Researcher: The target is a bacterial protein with a thioredoxin-like fold, and its site spans a helical surface and an adjoining loop.

Target: MEIKILGPGCPKCKALYKAVTETVEEMGVSADVKKVEKLDEIIEAGVMLTPGLIINGKVKVTGKVPGKEDIKKYIQQEI

Starting antibody Fv, numbered sequentially along each chain: VH: QVQLVQSGAEVKKPGASVKVSCKAFGYDFTMYFMHWVRQAPGQGLEWVGWINARVGRTNYAQKFQGRVTMTRDTSISTAYMELSRLRSDDTAVYYCARTTVQAPRLDIWGQGTMVTVSS VL: DIQMTQSPSSVSASVGDRVTIACRASESIESEVNWYQQRPGKAPQLLIYAASSLHSGVPSRFSGSGSGTDFTLTINSLQPEDFATYYCQQYITYRLTFGGGTKLEIK

Co-folded model of the target and the binder:
Amino acid sequence: MEIKILGPGCPKCKALYKAVTETVEEMGVSADVKKVEKLDEIIEAGVMLTPGLIINGKVKVTGKVPGKEDIKKYIQQEI
Amino acid sequence: QVQLVQSGAEVKKPGASVKVSCKAFGYDFTMYFMHWVRQAPGQGLEWVGWINARVGRTNYAQKFQGRVTMTRDTSISTAYMELSRLRSDDTAVYYCARTTVQAPRLDIWGQGTMVTVSS
Amino acid sequence: DIQMTQSPSSVSASVGDRVTIACRASESIESEVNWYQQRPGKAPQLLIYAASSLHSGVPSRFSGSGSGTDFTLTINSLQPEDFATYYCQQYITYRLTFGGGTKLEIK
Repeated sequence: MEIKILGPGCPKCKALYKAVTETVEEMGVSADVKKVEKLDEIIEAGVMLTPGLIINGKVKVTGKVPGKEDIKKYIQQEI
Repeated sequence: QVQLVQSGAEVKKPGASVKVSCKAFGYDFTMYFMHWVRQAPGQGLEWVGWINARVGRTNYAQKFQGRVTMTRDTSISTAYMELSRLRSDDTAVYYCARTTVQAPRLDIWGQGTMVTVSS
Repeated sequence: DIQMTQSPSSVSASVGDRVTIACRASESIESEVNWYQQRPGKAPQLLIYAASSLHSGVPSRFSGSGSGTDFTLTINSLQPEDFATYYCQQYITYRLTFGGGTKLEIK
């Protein structure tokens, strides 16, 4: 499972990264969690708003930090 | 000088299509999203949609889904909006305006293109 | 989609007055709101972004405030060039919406 956190390091971007890494650990799933912080790479991924949450190439959320229950749901969708 | 220059006014009959262009100057066109916003005479601003100038991905307001097509040509830094099956309530000024992920605000606007739909 | 409701729809004021324009979102948009000024016959121009940050070149008599659902644009010491229509716009989602506009007229 590949998880990408898109954003230039804003407060919401950091909060999303922390929430996702904690949720992955709590669920015990094997995931490669990456930060994508370079602007050209963010634009190439196609999202307009940051932070972006992409799991296995599918955009789950943009522009906000979802709650942990929503993050669990997005990860479960890709199991 | 950063600017957006739009094509000239159009007069169309109901049922026709119109294609408006928006040429970007003075910045890297592929690092921005191009939005289209229209304004009917005496009315407020209405978002039509956006195109990612780099990859060509689009998103349209629900009321325009199926009638609007946004494209771009990166070799000439130009975005396009085509609206089909025109009706009289499509009469409006159509603006292009840019955003980027670091600045999700419409900081530069084109001068607007008047599209008149009448029989 | 998120509805943005502006009030009042129009306001008459004199040069030198303080004017406040309200914008209410149908759900929380945190501070993800922009304000635009549109003079008659012209394209809109960005005034305020992120609820309270002035865009480059905007006079300091303009200010923005609010968070959540309730936002205001304030013009201190109104000038002749400020007679225009003002729009709020949310960007918490990738599907933008504008308020209905507030027309500011000279008394």

Modeller: All structures and outcomes here are computed predictions about the interface, not measurements. Initially, the heavy chain covers the target from Leu39 to Met48, while light-chain Glu30 and Glu32 form salt bridges with target Lys12. Each mutant is compared with the baseline, the best design so far, and its substitutions carry forward only if it does better.

Researcher: What happens to binding with heavy-chain serine in place of Asn52, isoleucine in place of Arg57 and aspartate in place of Thr99?

Modeller: Predicted binding stays put. Asn52's hydrogen bond to the target's Ile43 backbone goes, as does Arg57's packing against Gly46, while position 99 still only grazes Met48. New contacts, including a salt bridge from heavy-chain Arg54 to target Asp40, may compensate.

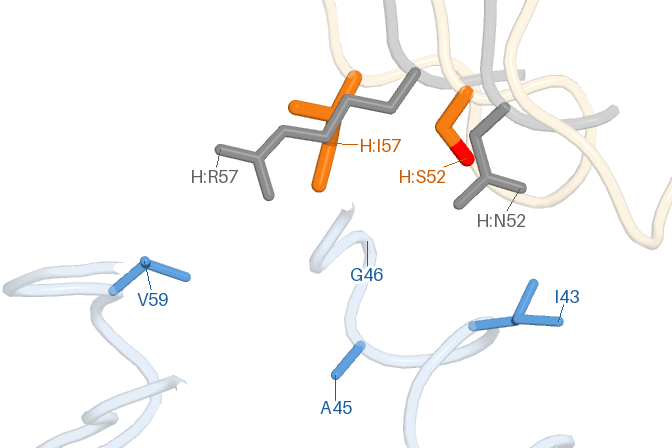
Heavy-chain Ile57 and Ser52 (orange) replace the old side chains (gray) near target Ile43, Ala45 and Gly46 (blue). Here and below, any dashes link polar atoms that lie close in one sampled model; only those that persist from model to model count as bonds in the text.

Researcher: Does valine in place of light-chain Ile92 make a stronger or weaker binder?

Modeller: Far weaker, in the prediction. Isoleucine only brushes target Leu49, Thr62 and Gly63, yet the mutant cannot be placed reliably. Such faint contacts don't explain the loss.

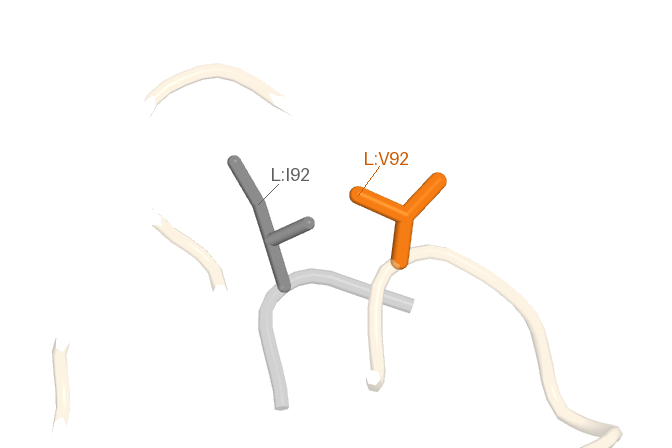
Valine in place of light-chain Ile92, with no target residue near enough to draw.

Researcher: How does serine in place of heavy-chain Val55 affect the bound state?

Modeller: The modelled complex is greatly destabilised. Valine rests against target Glu44, whereas serine leaves the binding arrangement uncertain. A small polar group may cover that glutamate's carbon stem poorly.

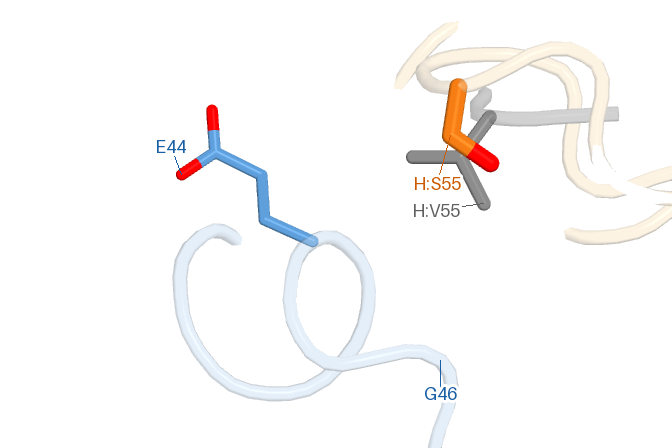
Serine in place of heavy-chain Val55, near target Glu44 and Gly46.

Researcher: Is leucine in place of heavy-chain Phe33 predicted to strengthen or weaken binding?

Modeller: It is predicted to weaken it severely. The ring lies against target Ile43, Val47 and Met48, and with leucine no dependable complex emerges. This hydrophobic patch probably needs a broad aromatic face.

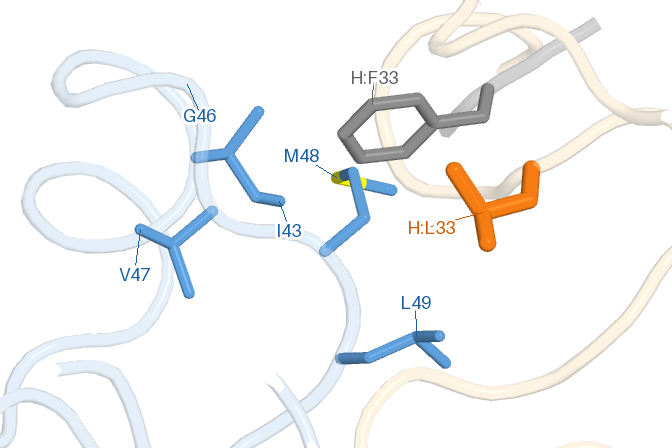
Leucine in place of heavy-chain Phe33, near target Ile43, Val47 and Met48.

Researcher: Would binding get stronger with tyrosine in place of heavy-chain Met31, asparagine in place of heavy-chain Arg54 and tyrosine in place of light-chain Glu32?

Modeller: No, it is expected to weaken sharply. In the baseline, Met31 meets target Leu39 and Asp40, Arg54 pairs with Glu44, and Glu32 with Lys12. The mutant has no trustworthy placement. Removing those charges plausibly hurts, but no single substitution can be blamed.

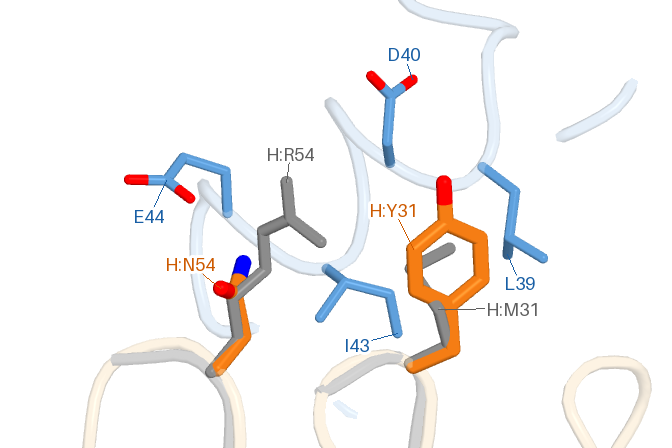
Heavy-chain Tyr31 and Asn54, overlaid on the baseline pose, near target Leu39, Asp40, Ile43 and Glu44.

Researcher: Should I expect tyrosine in place of light-chain Ile92 to boost binding?

Modeller: Yes, a boost is predicted, and this becomes the baseline. Tyrosine still skims target Leu49 and trades faint contacts with Thr62 and Gly63 for one with Lys64. Its ring may suit lysine's long carbon chain, though the evidence is thin.

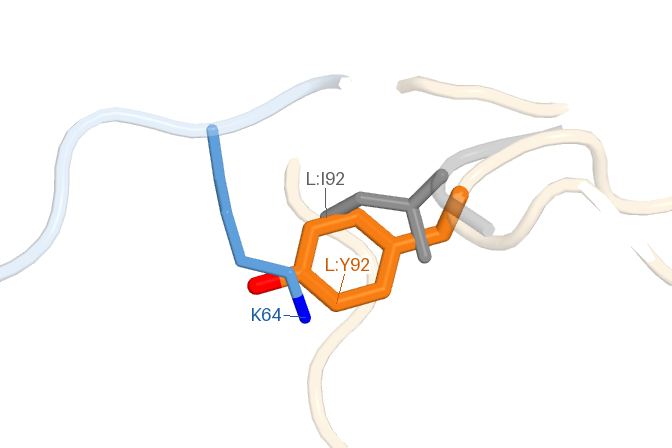
Tyrosine in place of light-chain Ile92, near target Lys64.

Researcher: Suppose I introduce glutamate in place of light-chain Tyr94. What happens?

Modeller: Computed binding increases greatly, so Glu94 joins the baseline. Tyrosine simply leans on target Met48 and Leu49. Glutamate keeps that packing, hydrogen-bonds to both backbones, and both touches and hydrogen-bonds to Thr62. Its carboxylate probably suits the loop's backbone NH groups and the threonine hydroxyl. Heavy-chain Arg57 also gains a hydrogen bond to the target's Gly46 backbone.

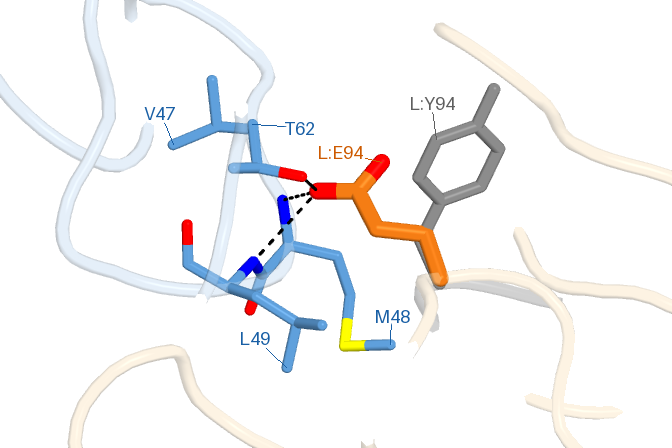
Glutamate in place of light-chain Tyr94, near target Met48, Leu49 and Thr62.

Researcher: Is the binder stronger or weaker with heavy-chain alanine in place of Asn52, isoleucine in place of Arg57 and valine in place of Thr99?

Modeller: Weaker, as modelled. Val99 settles against target Met48, but hydrogen bonds to the Ile43 and Gly46 backbones disappear, and heavy-chain Val101 shifts from target Ile42 and Met48 to Leu39. The added packing apparently cannot repay those losses.

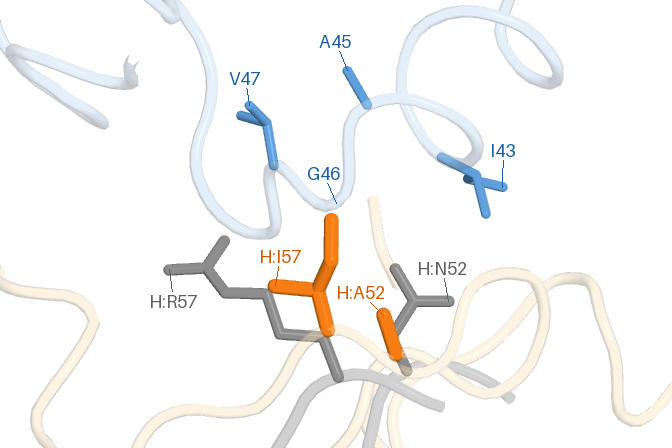
Heavy-chain substitutions Ile57 and Ala52, near target Ile43, Ala45 and Gly46.

Researcher: What does leucine in place of heavy-chain Gln102 do to the bound state?

Modeller: Its predicted stability is essentially unaltered, so glutamine stays. Leucine keeps the contact with target Leu39 and also reaches Pro8, but that extra nonpolar contact seems insufficient alone.

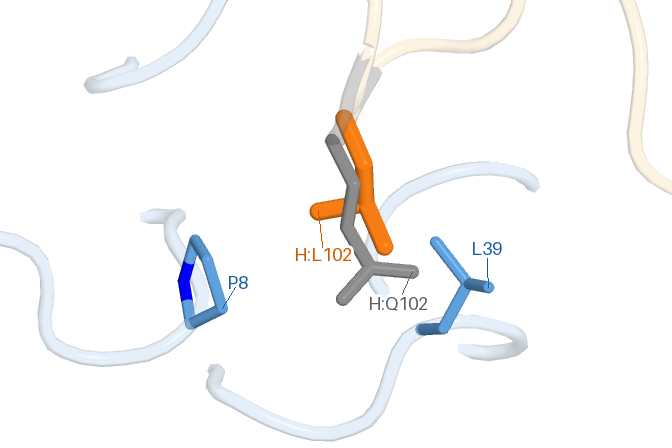
Leucine in place of heavy-chain Gln102, near target Pro8 and Leu39.

Researcher: Does alanine in place of heavy-chain Asn52, by itself, strengthen or weaken binding?

Modeller: It is predicted to weaken it. Alanine's methyl cannot hydrogen-bond to the target's Ile43 backbone and only grazes Gly46. That bond probably helps, although the earlier serine-containing mutant loses it without a net cost.

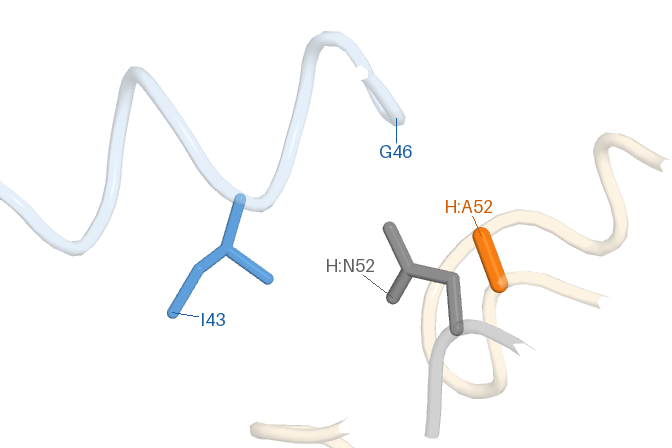
Alanine in place of heavy-chain Asn52, near target Ile43 and Gly46.

Researcher: If the binder carried asparagine in place of heavy-chain Val55, plus light-chain isoleucine in place of Tyr92 and proline in place of Arg95, would binding strengthen?

Modeller: No, modelled binding weakens greatly. Asn55 swaps packing against target Glu44 for a bond to its backbone, and Ile92 contacts Lys64. Neither residue at 95 steadily touches the target, but light-chain Glu94 loses its hydrogen bond to Met48. Proline might distort that binder loop, though its effect isn't isolated.

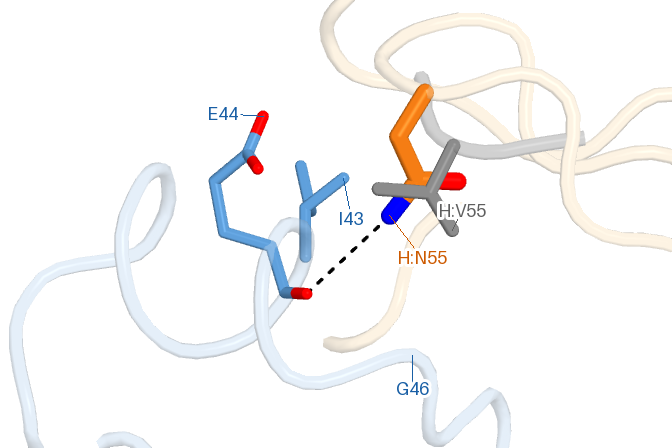
Asparagine in place of heavy-chain Val55, near target Ile43, Glu44 and Gly46.

Researcher: Should I expect a boost from heavy-chain phenylalanine in place of Tyr32 and tyrosine in place of Phe33, with methionine in place of light-chain Glu94?

Modeller: No, a steep decline is predicted. Position 32 stays marginal, and Tyr33 adds hydrogen bonds to the target backbone from Gly46 to Met48. Met94, however, retains only packing against target Leu49. Losing glutamate's hydrogen bonds is a plausible cause, but this mutant cannot separate the three changes.

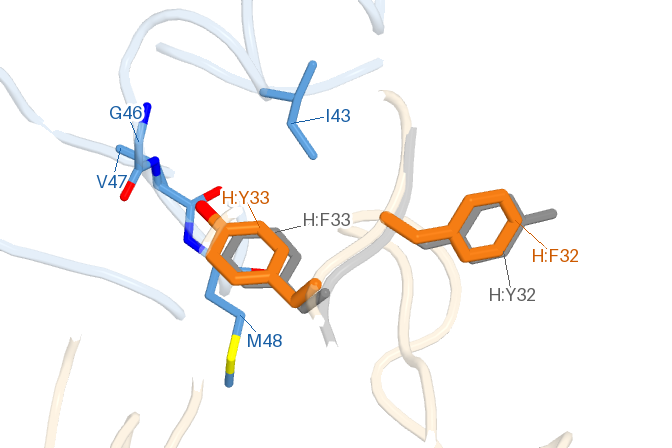
Heavy-chain substitutions Tyr33 and Phe32, near target Ile43, Gly46, Val47 and Met48.

Researcher: What happens with heavy-chain asparagine in place of Val55, phenylalanine in place of Thr100 and tyrosine in place of Arg105?

Modeller: Predicted binding decreases. Phe100 gains a contact with target Leu39, position 105 remains unengaged, and Asn55 again exchanges packing for a bond to the Glu44 backbone. Every mutant lacking Val55 fares worse, which suggests that its packing matters.

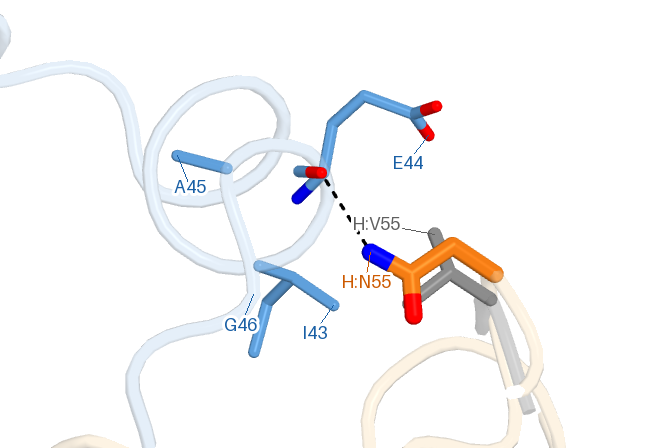
Asparagine in place of heavy-chain Val55, near target Ile43 through Gly46.

Researcher: Is a mutant with heavy-chain isoleucine in place of Arg57, phenylalanine in place of Thr100 and leucine in place of Gln102 stronger or weaker?

Modeller: Stronger, by prediction, and all three enter the baseline. Ile57 gives up the hydrogen bond to target Gly46. Phe100 reaches Leu39, which threonine does not, while Leu102 covers Leu39 and Pro8. Together they may bury this hydrophobic patch better, but leucine alone is neutral and no single substitution earns the credit.

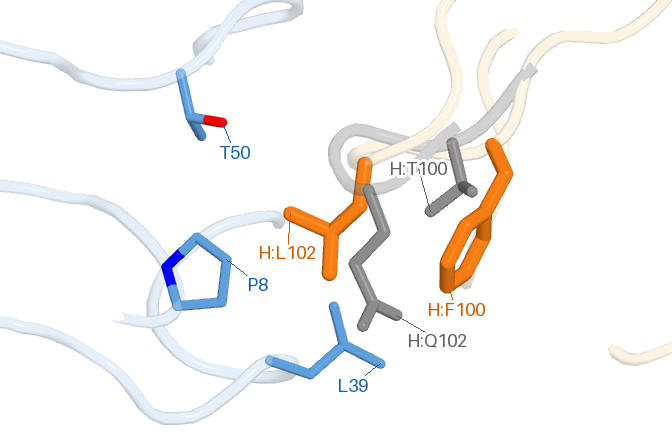
Heavy-chain substitutions Leu102 and Phe100, near target Pro8, Leu39 and Thr50.

Researcher: How would you characterise the impact of methionine in place of light-chain Glu94 alone?

Modeller: The computed bound state is destabilised. Methionine only brushes target Met48, Leu49 and Thr62, with none of glutamate's hydrogen bonds. This supports the inference that the spot needs a good hydrogen-bond acceptor despite its greasy neighbours.

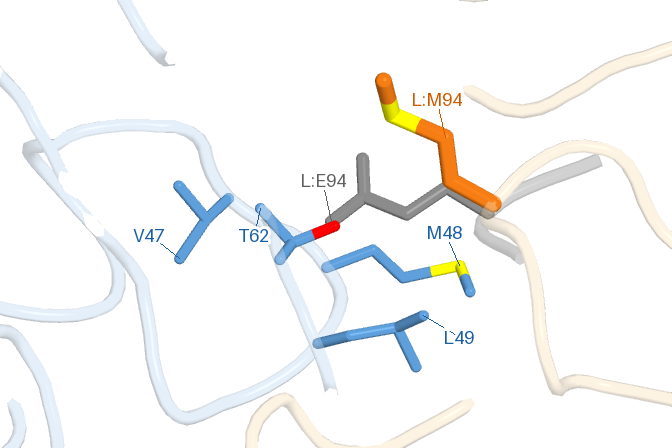
Methionine in place of light-chain Glu94, near target Met48, Leu49 and Thr62.

Researcher: Is tyrosine in place of heavy-chain Phe100 predicted to strengthen or weaken binding?

Modeller: Neither; predicted binding stays about the same. Contact with target Leu39 loosens, and the hydroxyl appears to offer nothing, so phenylalanine remains.

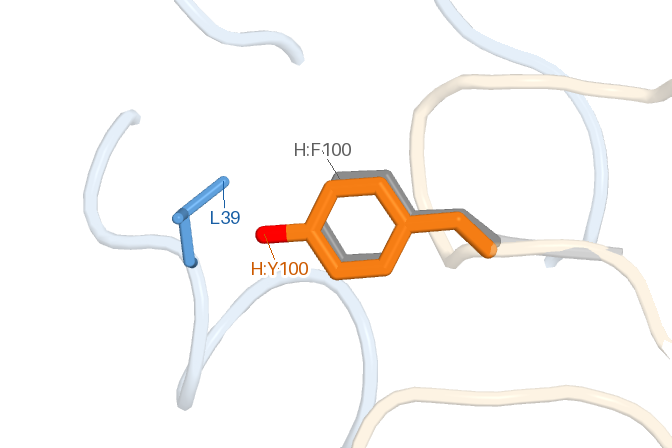
Tyrosine in place of heavy-chain Phe100, near target Leu39.

Researcher: Would tyrosine in place of heavy-chain Phe33 make binding stronger?

Modeller: No, it is expected to stay level. The ring still lies against target Ile43 and Met48, while packing against Val47 gives way to a backbone hydrogen bond. Unlike leucine, tyrosine preserves the aromatic face, which may be why it is tolerated.

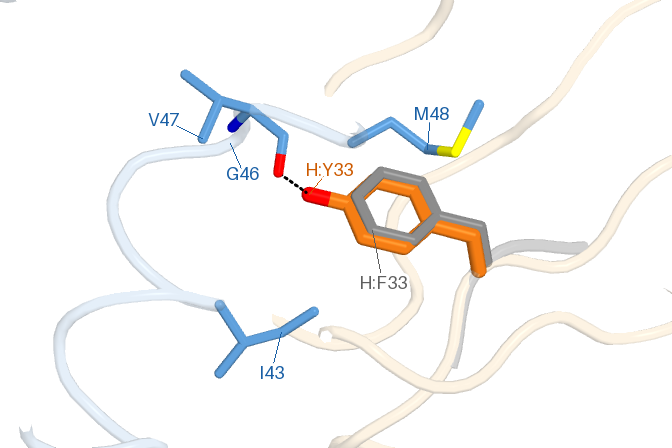
Tyrosine in place of heavy-chain Phe33, near target Ile43, Val47 and Met48.

Researcher: Which design is best overall?

Modeller: The one carrying heavy-chain Ile57, Phe100 and Leu102 with light-chain Tyr92 and Glu94. Its interface is confidently modelled, and its predicted binding is far better than the starting design's.

Final sequence: VH: QVQLVQSGAEVKKPGASVKVSCKAFGYDFTMYFMHWVRQAPGQGLEWVGWINARVGITNYAQKFQGRVTMTRDTSISTAYMELSRLRSDDTAVYYCARTFVLAPRLDIWGQGTMVTVSS VL: DIQMTQSPSSVSASVGDRVTIACRASESIESEVNWYQQRPGKAPQLLIYAASSLHSGVPSRFSGSGSGTDFTLTINSLQPEDFATYYCQQYYTERLTFGGGTKLEIK

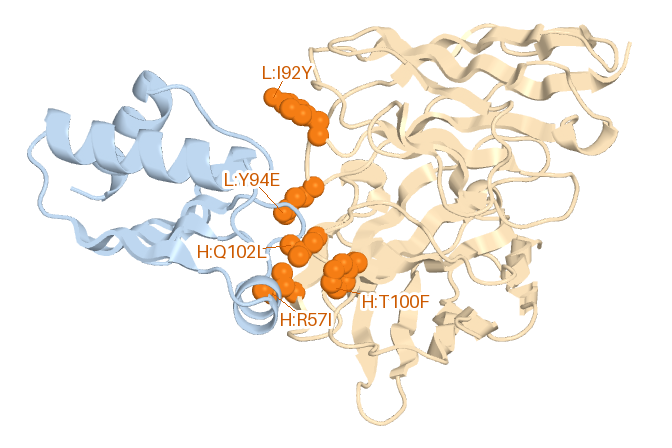
The final complex, with the target pale blue, the binder pale orange and substituted side chains as orange spheres.

Researcher: What does this target want from a binder?

Modeller: The predictions favour glutamate at light-chain 94, bonding to target Thr62 and the Met48 and Leu49 backbones, and tyrosine at light-chain 92 beside target Lys64. On the heavy chain, they favour an aromatic ring at 33 over target Ile43 and Met48, asparagine at 52 for the Ile43 backbone, and valine at 55 against Glu44. Large hydrophobic residues at heavy-chain 100 and 102, around target Leu39 and Pro8, are favoured as a set with heavy-chain Ile57.

The best design also retains salt bridges from heavy-chain Arg54 to target Asp40 and Glu44, and from light-chain Glu30 and Glu32 to target Lys12, though their individual worth is untested. The predictions argue against leucine at heavy-chain 33, alanine at 52 and small polar residues at 55, and against valine at light-chain 92 or methionine at 94.